# Changes to an antibody Fv against a YlxR domain-containing protein

The target was a YlxR domain-containing protein: MAQKRKIPQRKCIVTNEMRPKKELIRIVRTKEGDVFVDETGKKNGRGAYLSKDREVIDKAEKTGALNRQFNAEIEPAIYEELRQIADGTKHAK

The starting Fv, numbered sequentially along each chain, was: VH: QITLKESGPTLVKPTQTLTLTCTFSGFSLSTKLMTVSWIRQPPGKALEWLALIGWKDIKDNNPSLKSRLTVTKDTSKNQVVLTMTNMDPVDTATYYCARSDPDDSFDYWGQGTLVTVSS VL: DIQMTQSPSSLSTSVGDRVTITCRASQGIEKYVAWYQQKPGKAPKLLIYEASTLQSGVASRFSGSGSGTDFTFTISSLQPEDVATYFCQQDSLLPYTFGQGTKLEIK

Predicted structure:
Amino acid sequence: MAQKRKIPQRKCIVTNEMRPKKELIRIVRTKEGDVFVDETGKKNGRGAYLSKDREVIDKAEKTGALNRQFNAEIEPAIYEELRQIADGTKHAK
Amino acid sequence: QITLKESGPTLVKPTQTLTLTCTFSGFSLSTKLMTVSWIRQPPGKALEWLALIGWKDIKDNNPSLKSRLTVTKDTSKNQVVLTMTNMDPVDTATYYCARSDPDDSFDYWGQGTLVTVSS
Amino acid sequence: DIQMTQSPSSLSTSVGDRVTITCRASQGIEKYVAWYQQKPGKAPKLLIYEASTLQSGVASRFSGSGSGTDFTFTISSLQPEDVATYFCQQDSLLPYTFGQGTKLEIK
């Protein structure tokens, strides 16, 4: 009998696919409506997840997926930070 | 005093389009992060979230009904309008509008309006 | 979509008893659970949001706890006016989803 238990997974809000958390980037919206990228998973606020994939991030910006999920404006700098993480040009500390 | 009230037809025939209006007071959809949602409840069944409209015309529809739903707002009249196409007897439900302030869940609801879909 | 599974589906107990209702989410939703009371013919009434925060004007016998996927709603001492259906709801991820409800009765 196989055990179905797997590592924690979350849905990417663009692809709607469940993926292991380590393959995703967490974005956080505070109660004040401020939006941050959360590389540690420890920042306070509502979380949403995107795949570490440049095409997914481009689609998120084009379609406004984060805007709808958070009911908030998303600064362009957030998308640039996400792209750097997806491309591997921004290192986790 | 925050209030919401649903208005529109109570009897609709199959295939017709339903249009419901939510008229509210005591808050504005121009306020950052404020949303109004449409939620329905078939008799004796669970609540189903249908759609929202928020600040700066942010909108979303339940994917299960996406192509059938349109939500719009008129901020000058404090109104939100739901349009639902191709009504069917399974869509018979009480329809509510409710507001949500950031992270506060649905804290204010209209009284609801029962819509019966029957030939 | 995130499924919210409530237990039990119905409950019959006595005035003064402690009532416990549980809700499980199909994925982690942090603390983003609300609990509603609904009486026949009425709109739902928000009792608890963010898993454990009591809505203003709600009696202190109502409480909530949990995080992640497992959440609990408690009435510390059941009163006659608490006869209703209770729903959990997640507001973590669109589309928002509700539990199927727990019908609470007094025997």
């Amino acid at each position: 009998m196989a055990q179905k238990r797997k590592i924690p997974q979350r849905k990417c809000i663009v692809t709607n696919e469940m993926r292991p958390k380590k393959e995703l980037i967490r974005i956080v919206r505070t109660k004040e409506g401020d939006v941050f990228v959360d590389e540690t998973g420890k920042k306070n606020g509502r979380g949403a997840y995107l795949s570490k994939d440049r095409e997914v991030i481009d689609k998120a910006e084009k379609t406004g997926a984060l805007n709808r999920q958070f009911n908030a404006e998303i600064e362009p700098a957030i998308y640039e930070e996400l792209r750097q993480i997806a491309d591997g040009t921004k290192h986790a500390k | 005093q925050i209030t919401l009230k649903e208005s529109g037809p109570t009897l609709v025939k199959p295939t017709q389009t339903l249009t419901l209006t939510c008229t509210f007071s005591g808050f504005s959809l121009s306020t950052k992060l404020m949303t109004v949602s449409w939620i329905r409840q078939p008799p004796g069944k669970a609540l189903e979230w249908l759609a929202l409209i928020g600040w700066k015309d942010i909108k979303d529809n339940n994917p299960s009904l996406k192509s059938r739903l349109t939500v719009t707002k008129d901020t000058s009249k404090n109104q939100v309008v739901l349009t639902m196409t191709n009504m069917d007897p399974v869509d018979t439900a009480t329809y509510y509008c409710a507001r949500s302030d950031p992270d506060d869940s649905f804290d204010y609801w209209g009284q609801g309006t029962l819509v019966t879909v029957s030939s | 979509d995130i499924q919210m599974t409530q237990s039990p589906s119905s409950l019959s107990t006595s005035v003064g008893d402690r009532v416990t209702i549980t809700c499980r989410a199909s994925q982690g939703i942090e603390k983003y659970v609300a609990w509603y009371q609904q009486k026949p013919g009425k709109a739902p009434k928000l009792l608890i949001y963010e898993a454990s925060t009591l809505q203003s004007g709600v009696a202190s016998r109502f409480s909530g706890s949990g995080s992640g996927t497992d959440f609990t709603f408690t009435i510390s001492s059941l009163q006659p006016e608490d006869v209703a259906t209770y729903f959990c709801q997640q507001d973590s991820l669109l589309p928002y989803t509700f539990g199927q409800g727990t019908k609470l009765e007094i025997k």

All structures and binding effects described here were inferred by computation rather than observed.

## Heavy P102Y and light G28W

The first candidate, heavy P102Y with light G28W, was predicted to bind about as well as the start, which remained the working design. Heavy Pro102 had only grazed target Arg29 and Lys31, whereas tyrosine made a backbone hydrogen bond to the former and packed against the latter. Light Trp28 rested on target Arg10, which glycine had hardly reached. The added contact brought no evident advantage.

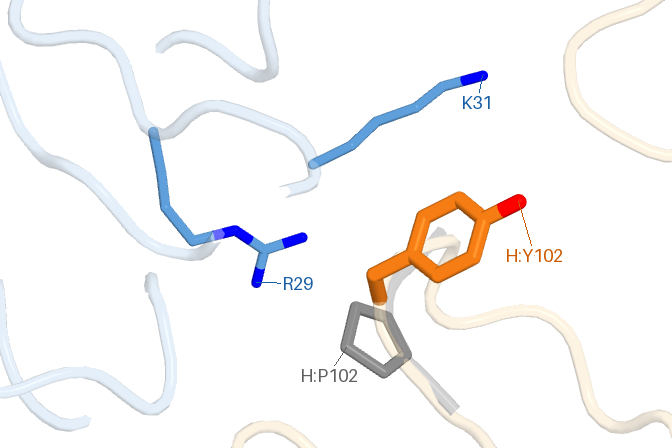
Heavy P102Y near target Arg29 and Lys31, with the old side chain gray, the new one orange and target residues blue. Each close-up shows one of several predicted models, with close polar atoms joined by dashes; the discussion ignores those that don't recur across predictions.

## Light E30D

Light E30D had a strongly negative predicted effect. The glutamate had formed a salt bridge with target Arg26, and with aspartate the complex could not be modelled reliably. Aspartate keeps the charge but is one methylene shorter, so reach probably mattered.

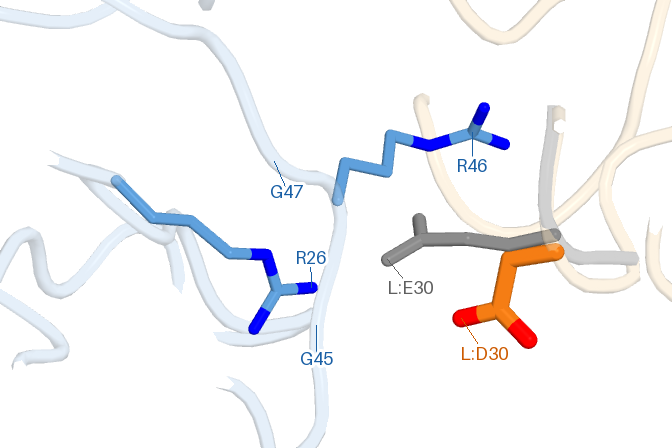
Light E30D beside target Arg26, Gly45, Arg46 and Gly47.

## Light G28A and L93R

With light G28A and L93R, the Fv was predicted to bind far worse, and its placement became uncertain. Light Leu93 had packed against target Lys11, where an arginine could have met charge repulsion. Losing the flexibility of light Gly28 may also have contributed.

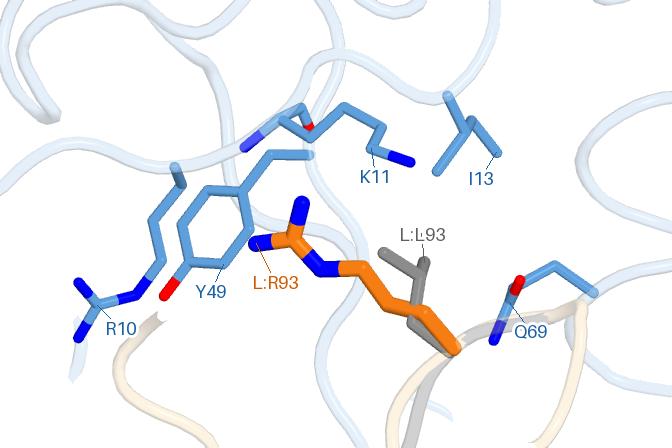
Light L93R, overlaid on the earlier design's pose, with target Arg10, Lys11, Ile13, Tyr49 and Gln69.

## Heavy L33G and W55F

The predicted effect of heavy L33G with W55F was negative. Glycine kept the backbone hydrogen bond to target Asn71, and heavy Met34 added another, but the leucine's packing on target Gly33 vanished. Heavy Phe55, like the tryptophan, only brushed the target. Lost packing was a plausible cause, although the changes were not tested separately.

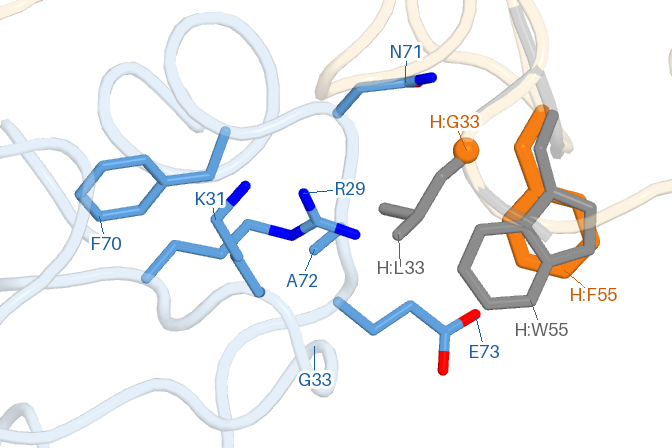
Heavy L33G and W55F among target residues including Gly33, Asn71 and Glu73.

## Light Y32Q

The candidate carrying light Y32Q was predicted to bind much worse. The tyrosine had lain against target Arg46 and hydrogen-bonded to the backbone of target Gly45 and Arg46. Glutamine yielded no dependable structure, suggesting that a flexible amide could not replace the ring's broad face.

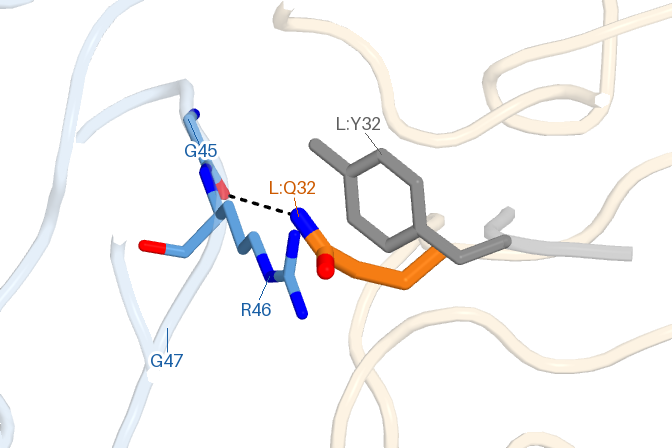
Light Y32Q next to target Gly45, Arg46 and Gly47.

## Light E30N

For light E30N, the predicted effect was sharply negative, and no trustworthy binding arrangement emerged. Asparagine is both neutral and shorter than glutamate. Together with the aspartate result, this suggested that pairing with target Arg26 needed glutamate's length, and that charge alone was insufficient.

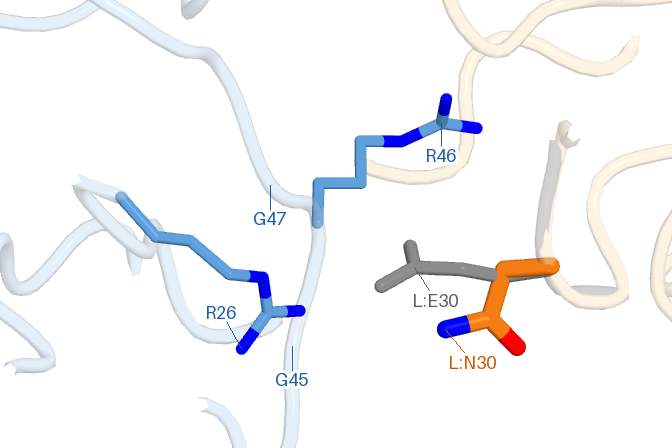
Light E30N, superimposed on the earlier design's pose, with target Arg26, Gly45, Arg46 and Gly47.

## Heavy D103H

Heavy D103H was predicted to bind better and became the working design. The aspartate had formed salt bridges with target Arg29 and Arg46. Histidine gave these up, kept the packing on target Lys31 and made a backbone hydrogen bond to Arg46. Meanwhile, neighboring heavy Asp104 took over both bridges and packed against Arg46. The arginines thus retained an acidic partner, perhaps a better placed one.

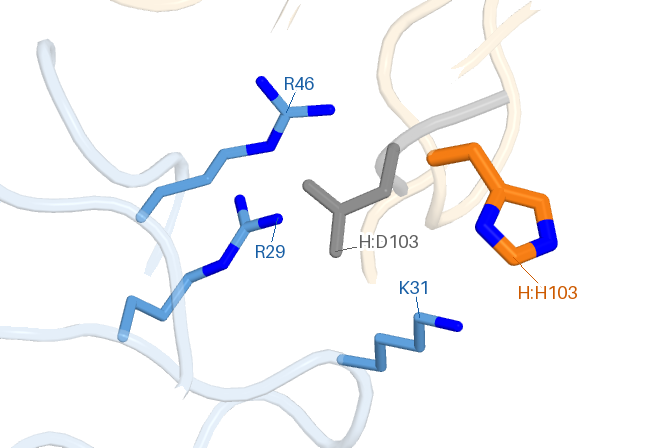
Heavy D103H with target Arg29, Lys31 and Arg46.

## Heavy K56S and light G28D

Combining heavy K56S with light G28D had a large negative predicted effect. Heavy Lys56 had rested against target Glu73, while serine held no lasting contact. Light Asp28 gained a salt bridge to target Arg10. That gain may have been outweighed by removing a positive charge near Glu73, or by constraining the light-chain loop.

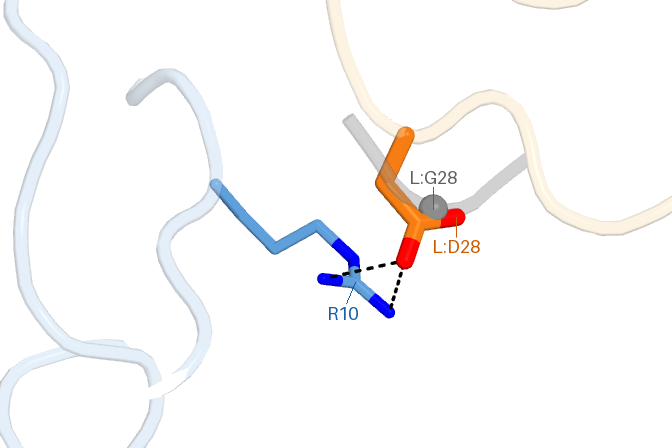
Light G28D beside target Arg10.

## Light Y32F and L94K

The predicted effect of light Y32F with L94K was positive, and both were carried forward. Light Phe32 lost the tyrosine's hydrogen bonds but still covered target Gly45 and Arg46. Light Leu94 had packed on target Arg68, whereas lysine hydrogen-bonded to that residue's backbone and to target Asn71. It also packed on target Gln69 and kept the backbone bond there. A long hydrogen-bond donor appeared to suit this polar patch, though neither change could be credited alone.

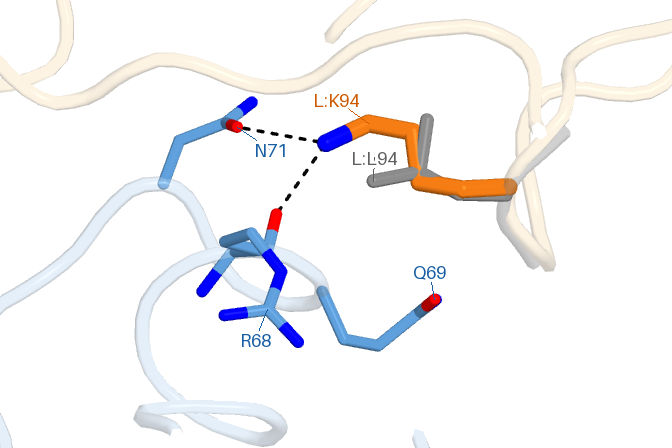
Light L94K with target Arg68, Gln69 and Asn71.

## Heavy D60N and D104R

A candidate with heavy D60N and D104R was predicted to bind far worse. Heavy Asn60 still touched target Arg68 but lost the salt bridge. Heavy Arg104 made no stable contact where aspartate had bridged target Arg29 and Arg46. Taking acids away from these arginines, and adding a like charge, probably explained the decline.

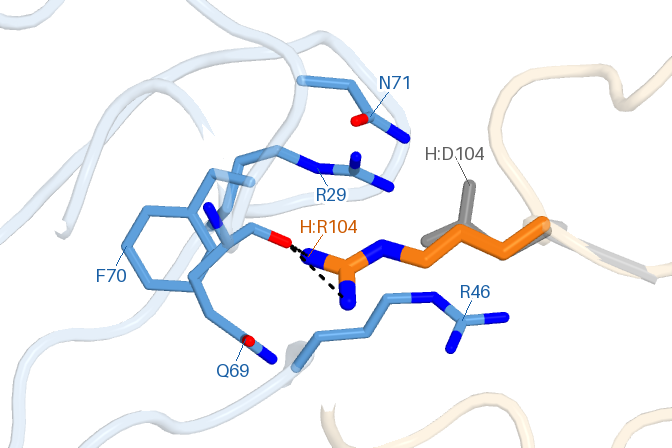
Heavy D104R with target Arg29, Arg46, Gln69, Phe70 and Asn71.

## Light Q27E and F32Y

Light Q27E with the reversion F32Y left predicted binding essentially unchanged, and neither was kept. Light Glu27 preserved the packing on target Met18 and added a salt bridge to target Lys11. The tyrosine regained its bonds to the backbone of target Gly45 and Arg46. These polar contacts may only have repaid the cost of displacing water.

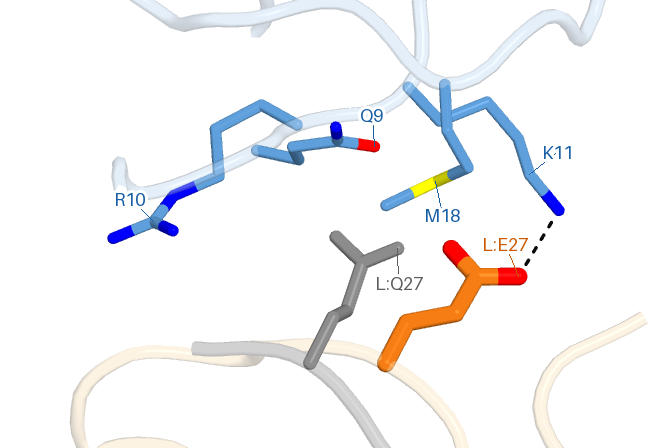
Light Q27E near target Gln9, Arg10, Lys11 and Met18.

## Heavy T35N

Heavy T35N had a roughly neutral predicted effect, so the working design stood. Threonine had packed against target Asn71, which asparagine merely skimmed. This particular contact therefore seemed to contribute little.

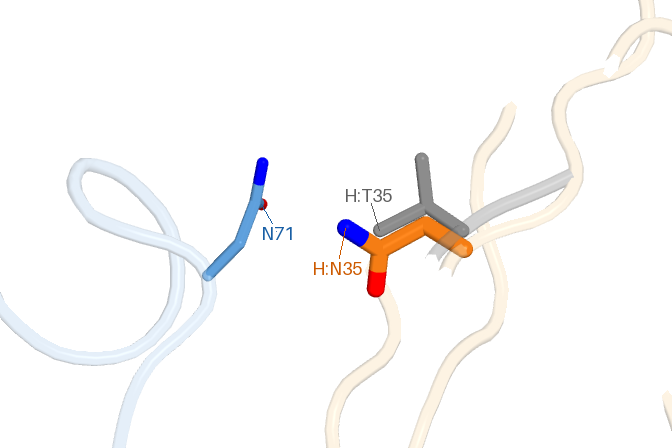
Heavy T35N beside target Asn71.

## Light E50D and K94Q

After light E50D and K94Q, the Fv was predicted to bind worse. Light Glu50 had no persistent contact in the working design, and aspartate scarcely reached target Arg46. Light Gln94 kept the bond to the backbone of target Arg68 but lost the lysine's contacts with target Gln69 and Asn71, making it the likelier, though unproven, cause.

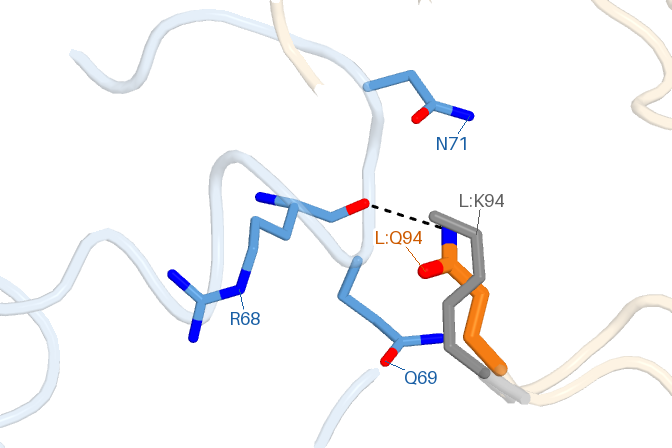
Light K94Q with target Arg68, Gln69 and Asn71.

## Heavy I58Y and D104Q

The predicted effect of heavy I58Y with D104Q was strongly negative. Heavy Tyr58 kept the isoleucine's packing on target Asn71 and Ala72 and extended to target Glu73, hydrogen-bonding to its backbone. Heavy Gln104 still lay against target Arg46, but the salt bridges to it and to target Arg29 were gone. This again pointed to the charge of heavy Asp104, although it was never replaced alone.

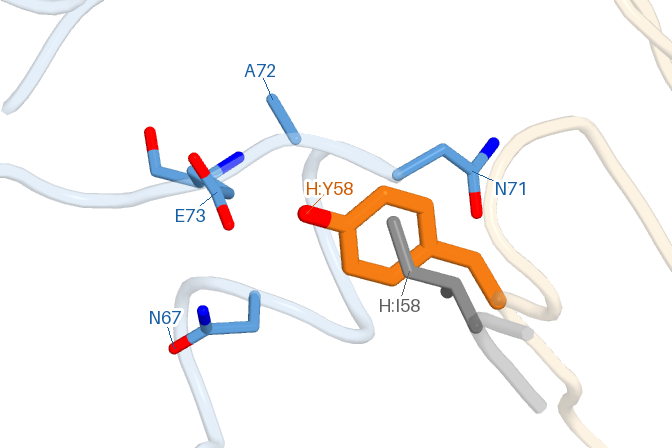
Heavy I58Y near target Asn67, Asn71, Ala72 and Glu73.

## Heavy K32G and light S92T

Heavy K32G with light S92T was predicted to bind much worse. Glycine lost the lysine's hydrogen bond to the backbone of target Glu32, and heavy Trp55 lost its bond to the backbone of target Asn71. Light Thr92 retained the serine's backbone bond to target Gln69. A loosened heavy-chain loop or crowding by the branched threonine could have been responsible.

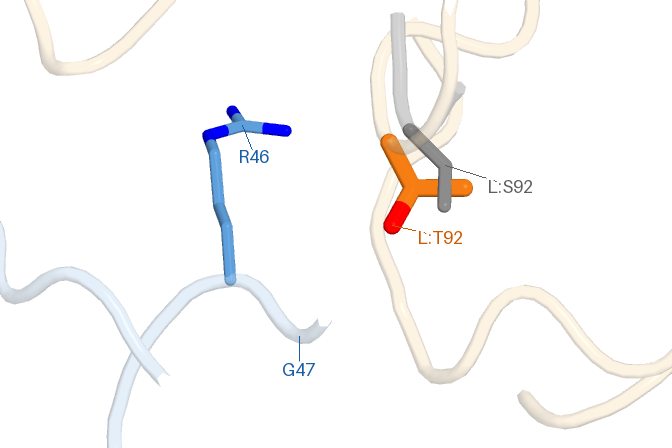
Light S92T next to target Arg46 and Gly47.

## Heavy L33Y

Heavy L33Y had a negative predicted effect. Leucine had packed against target Arg29 and Gly33, while tyrosine kept only the latter contact. Heavy Lys32 also lost its bond to target Glu32, although heavy Lys56 gained a salt bridge to target Glu73. The larger ring may have displaced its own loop.

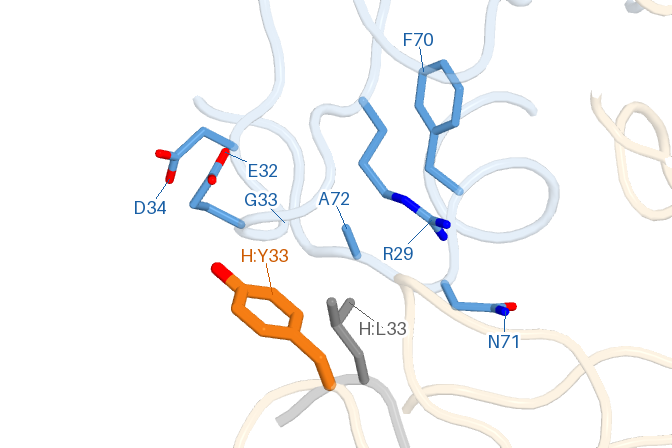
Heavy L33Y among target residues including Arg29, Glu32 and Gly33.

## Heavy K32H and P102S

The candidate with heavy K32H and P102S was predicted to bind better and became the working design. Histidine preserved the lysine's bond to the backbone of target Glu32. Serine kept the backbone bond that proline by then made to target Arg29, and it also packed on target Lys31 and hydrogen-bonded to its backbone. Heavy Leu33 lost its contact with Arg29. The new contacts suggested a benefit from the small, polar serine, but its share was not isolated.

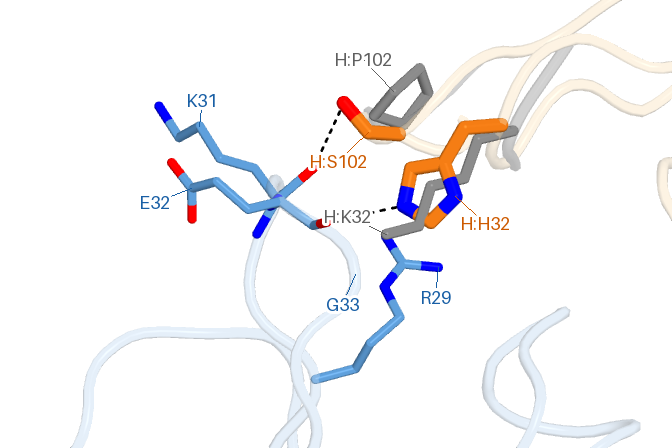
Heavy P102S and K32H with target Arg29, Lys31, Glu32 and Gly33.

## Light F32I

With light F32I, the predicted effect was large and negative. Phenylalanine had covered target Gly45 and Arg46, whereas isoleucine reached only the arginine. Since glutamine had also fared poorly and tyrosine was tolerated, a flat aromatic ring seemed more important than hydrophobicity alone.

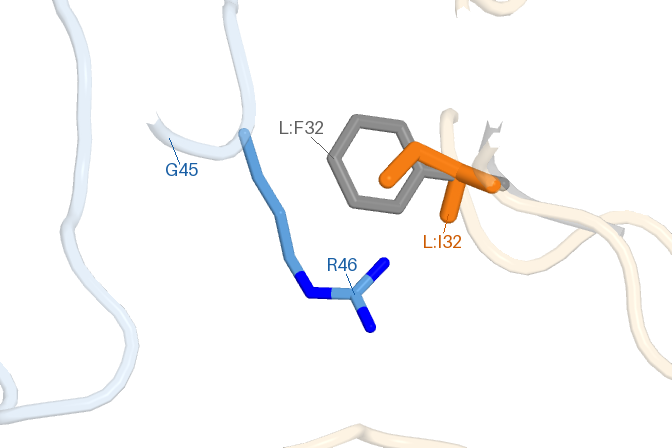
Light F32I beside target Gly45 and Arg46.

## The resulting design and the target's preferences

The best design overall carried heavy K32H, P102S and D103H with light Y32F and L94K: VH: QITLKESGPTLVKPTQTLTLTCTFSGFSLSTHLMTVSWIRQPPGKALEWLALIGWKDIKDNNPSLKSRLTVTKDTSKNQVVLTMTNMDPVDTATYYCARSDSHDSFDYWGQGTLVTVSS VL: DIQMTQSPSSLSTSVGDRVTITCRASQGIEKFVAWYQQKPGKAPKLLIYEASTLQSGVASRFSGSGSGTDFTFTISSLQPEDVATYFCQQDSLKPYTFGQGTKLEIK

It was predicted to bind far better than the start, and its interface was modelled with confidence.

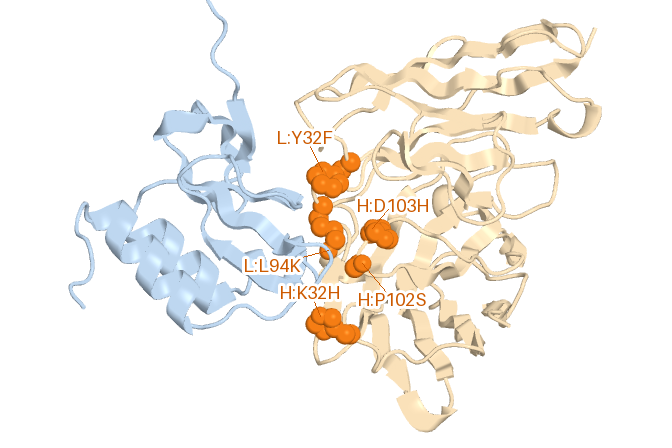
The whole final complex, with the target pale blue, the binder pale orange and side chains that differ from the start as orange spheres.

The predictions favored well-placed acids facing the target's arginines: light Glu30 at Arg26, heavy Asp104 at Arg29 and Arg46, and, less certainly, heavy Asp60 at Arg68. Light Asp91 also bridged target Arg46 but was never varied. Light position 32 called for an aromatic ring over target Gly45 and Arg46, with the hydroxyl apparently optional.

Around these anchors, the predictions favored histidine over aspartate at heavy 103 and a medium-sized leucine at heavy 33. Paired changes supported lysine at light 94, serine at heavy 102 and histidine at heavy 32, all hydrogen-bonding to the target's backbone.

They argued against shortening light Glu30 or removing the ring at light 32 and, more tentatively, against neutralizing heavy Asp104, placing arginine at light 93 or introducing glycine at heavy 32 or 33. New contacts at light 27, light 28 and heavy 58 brought no net predicted gain in the combinations tried, so preserving the anchors appeared to matter more than enlarging the interface.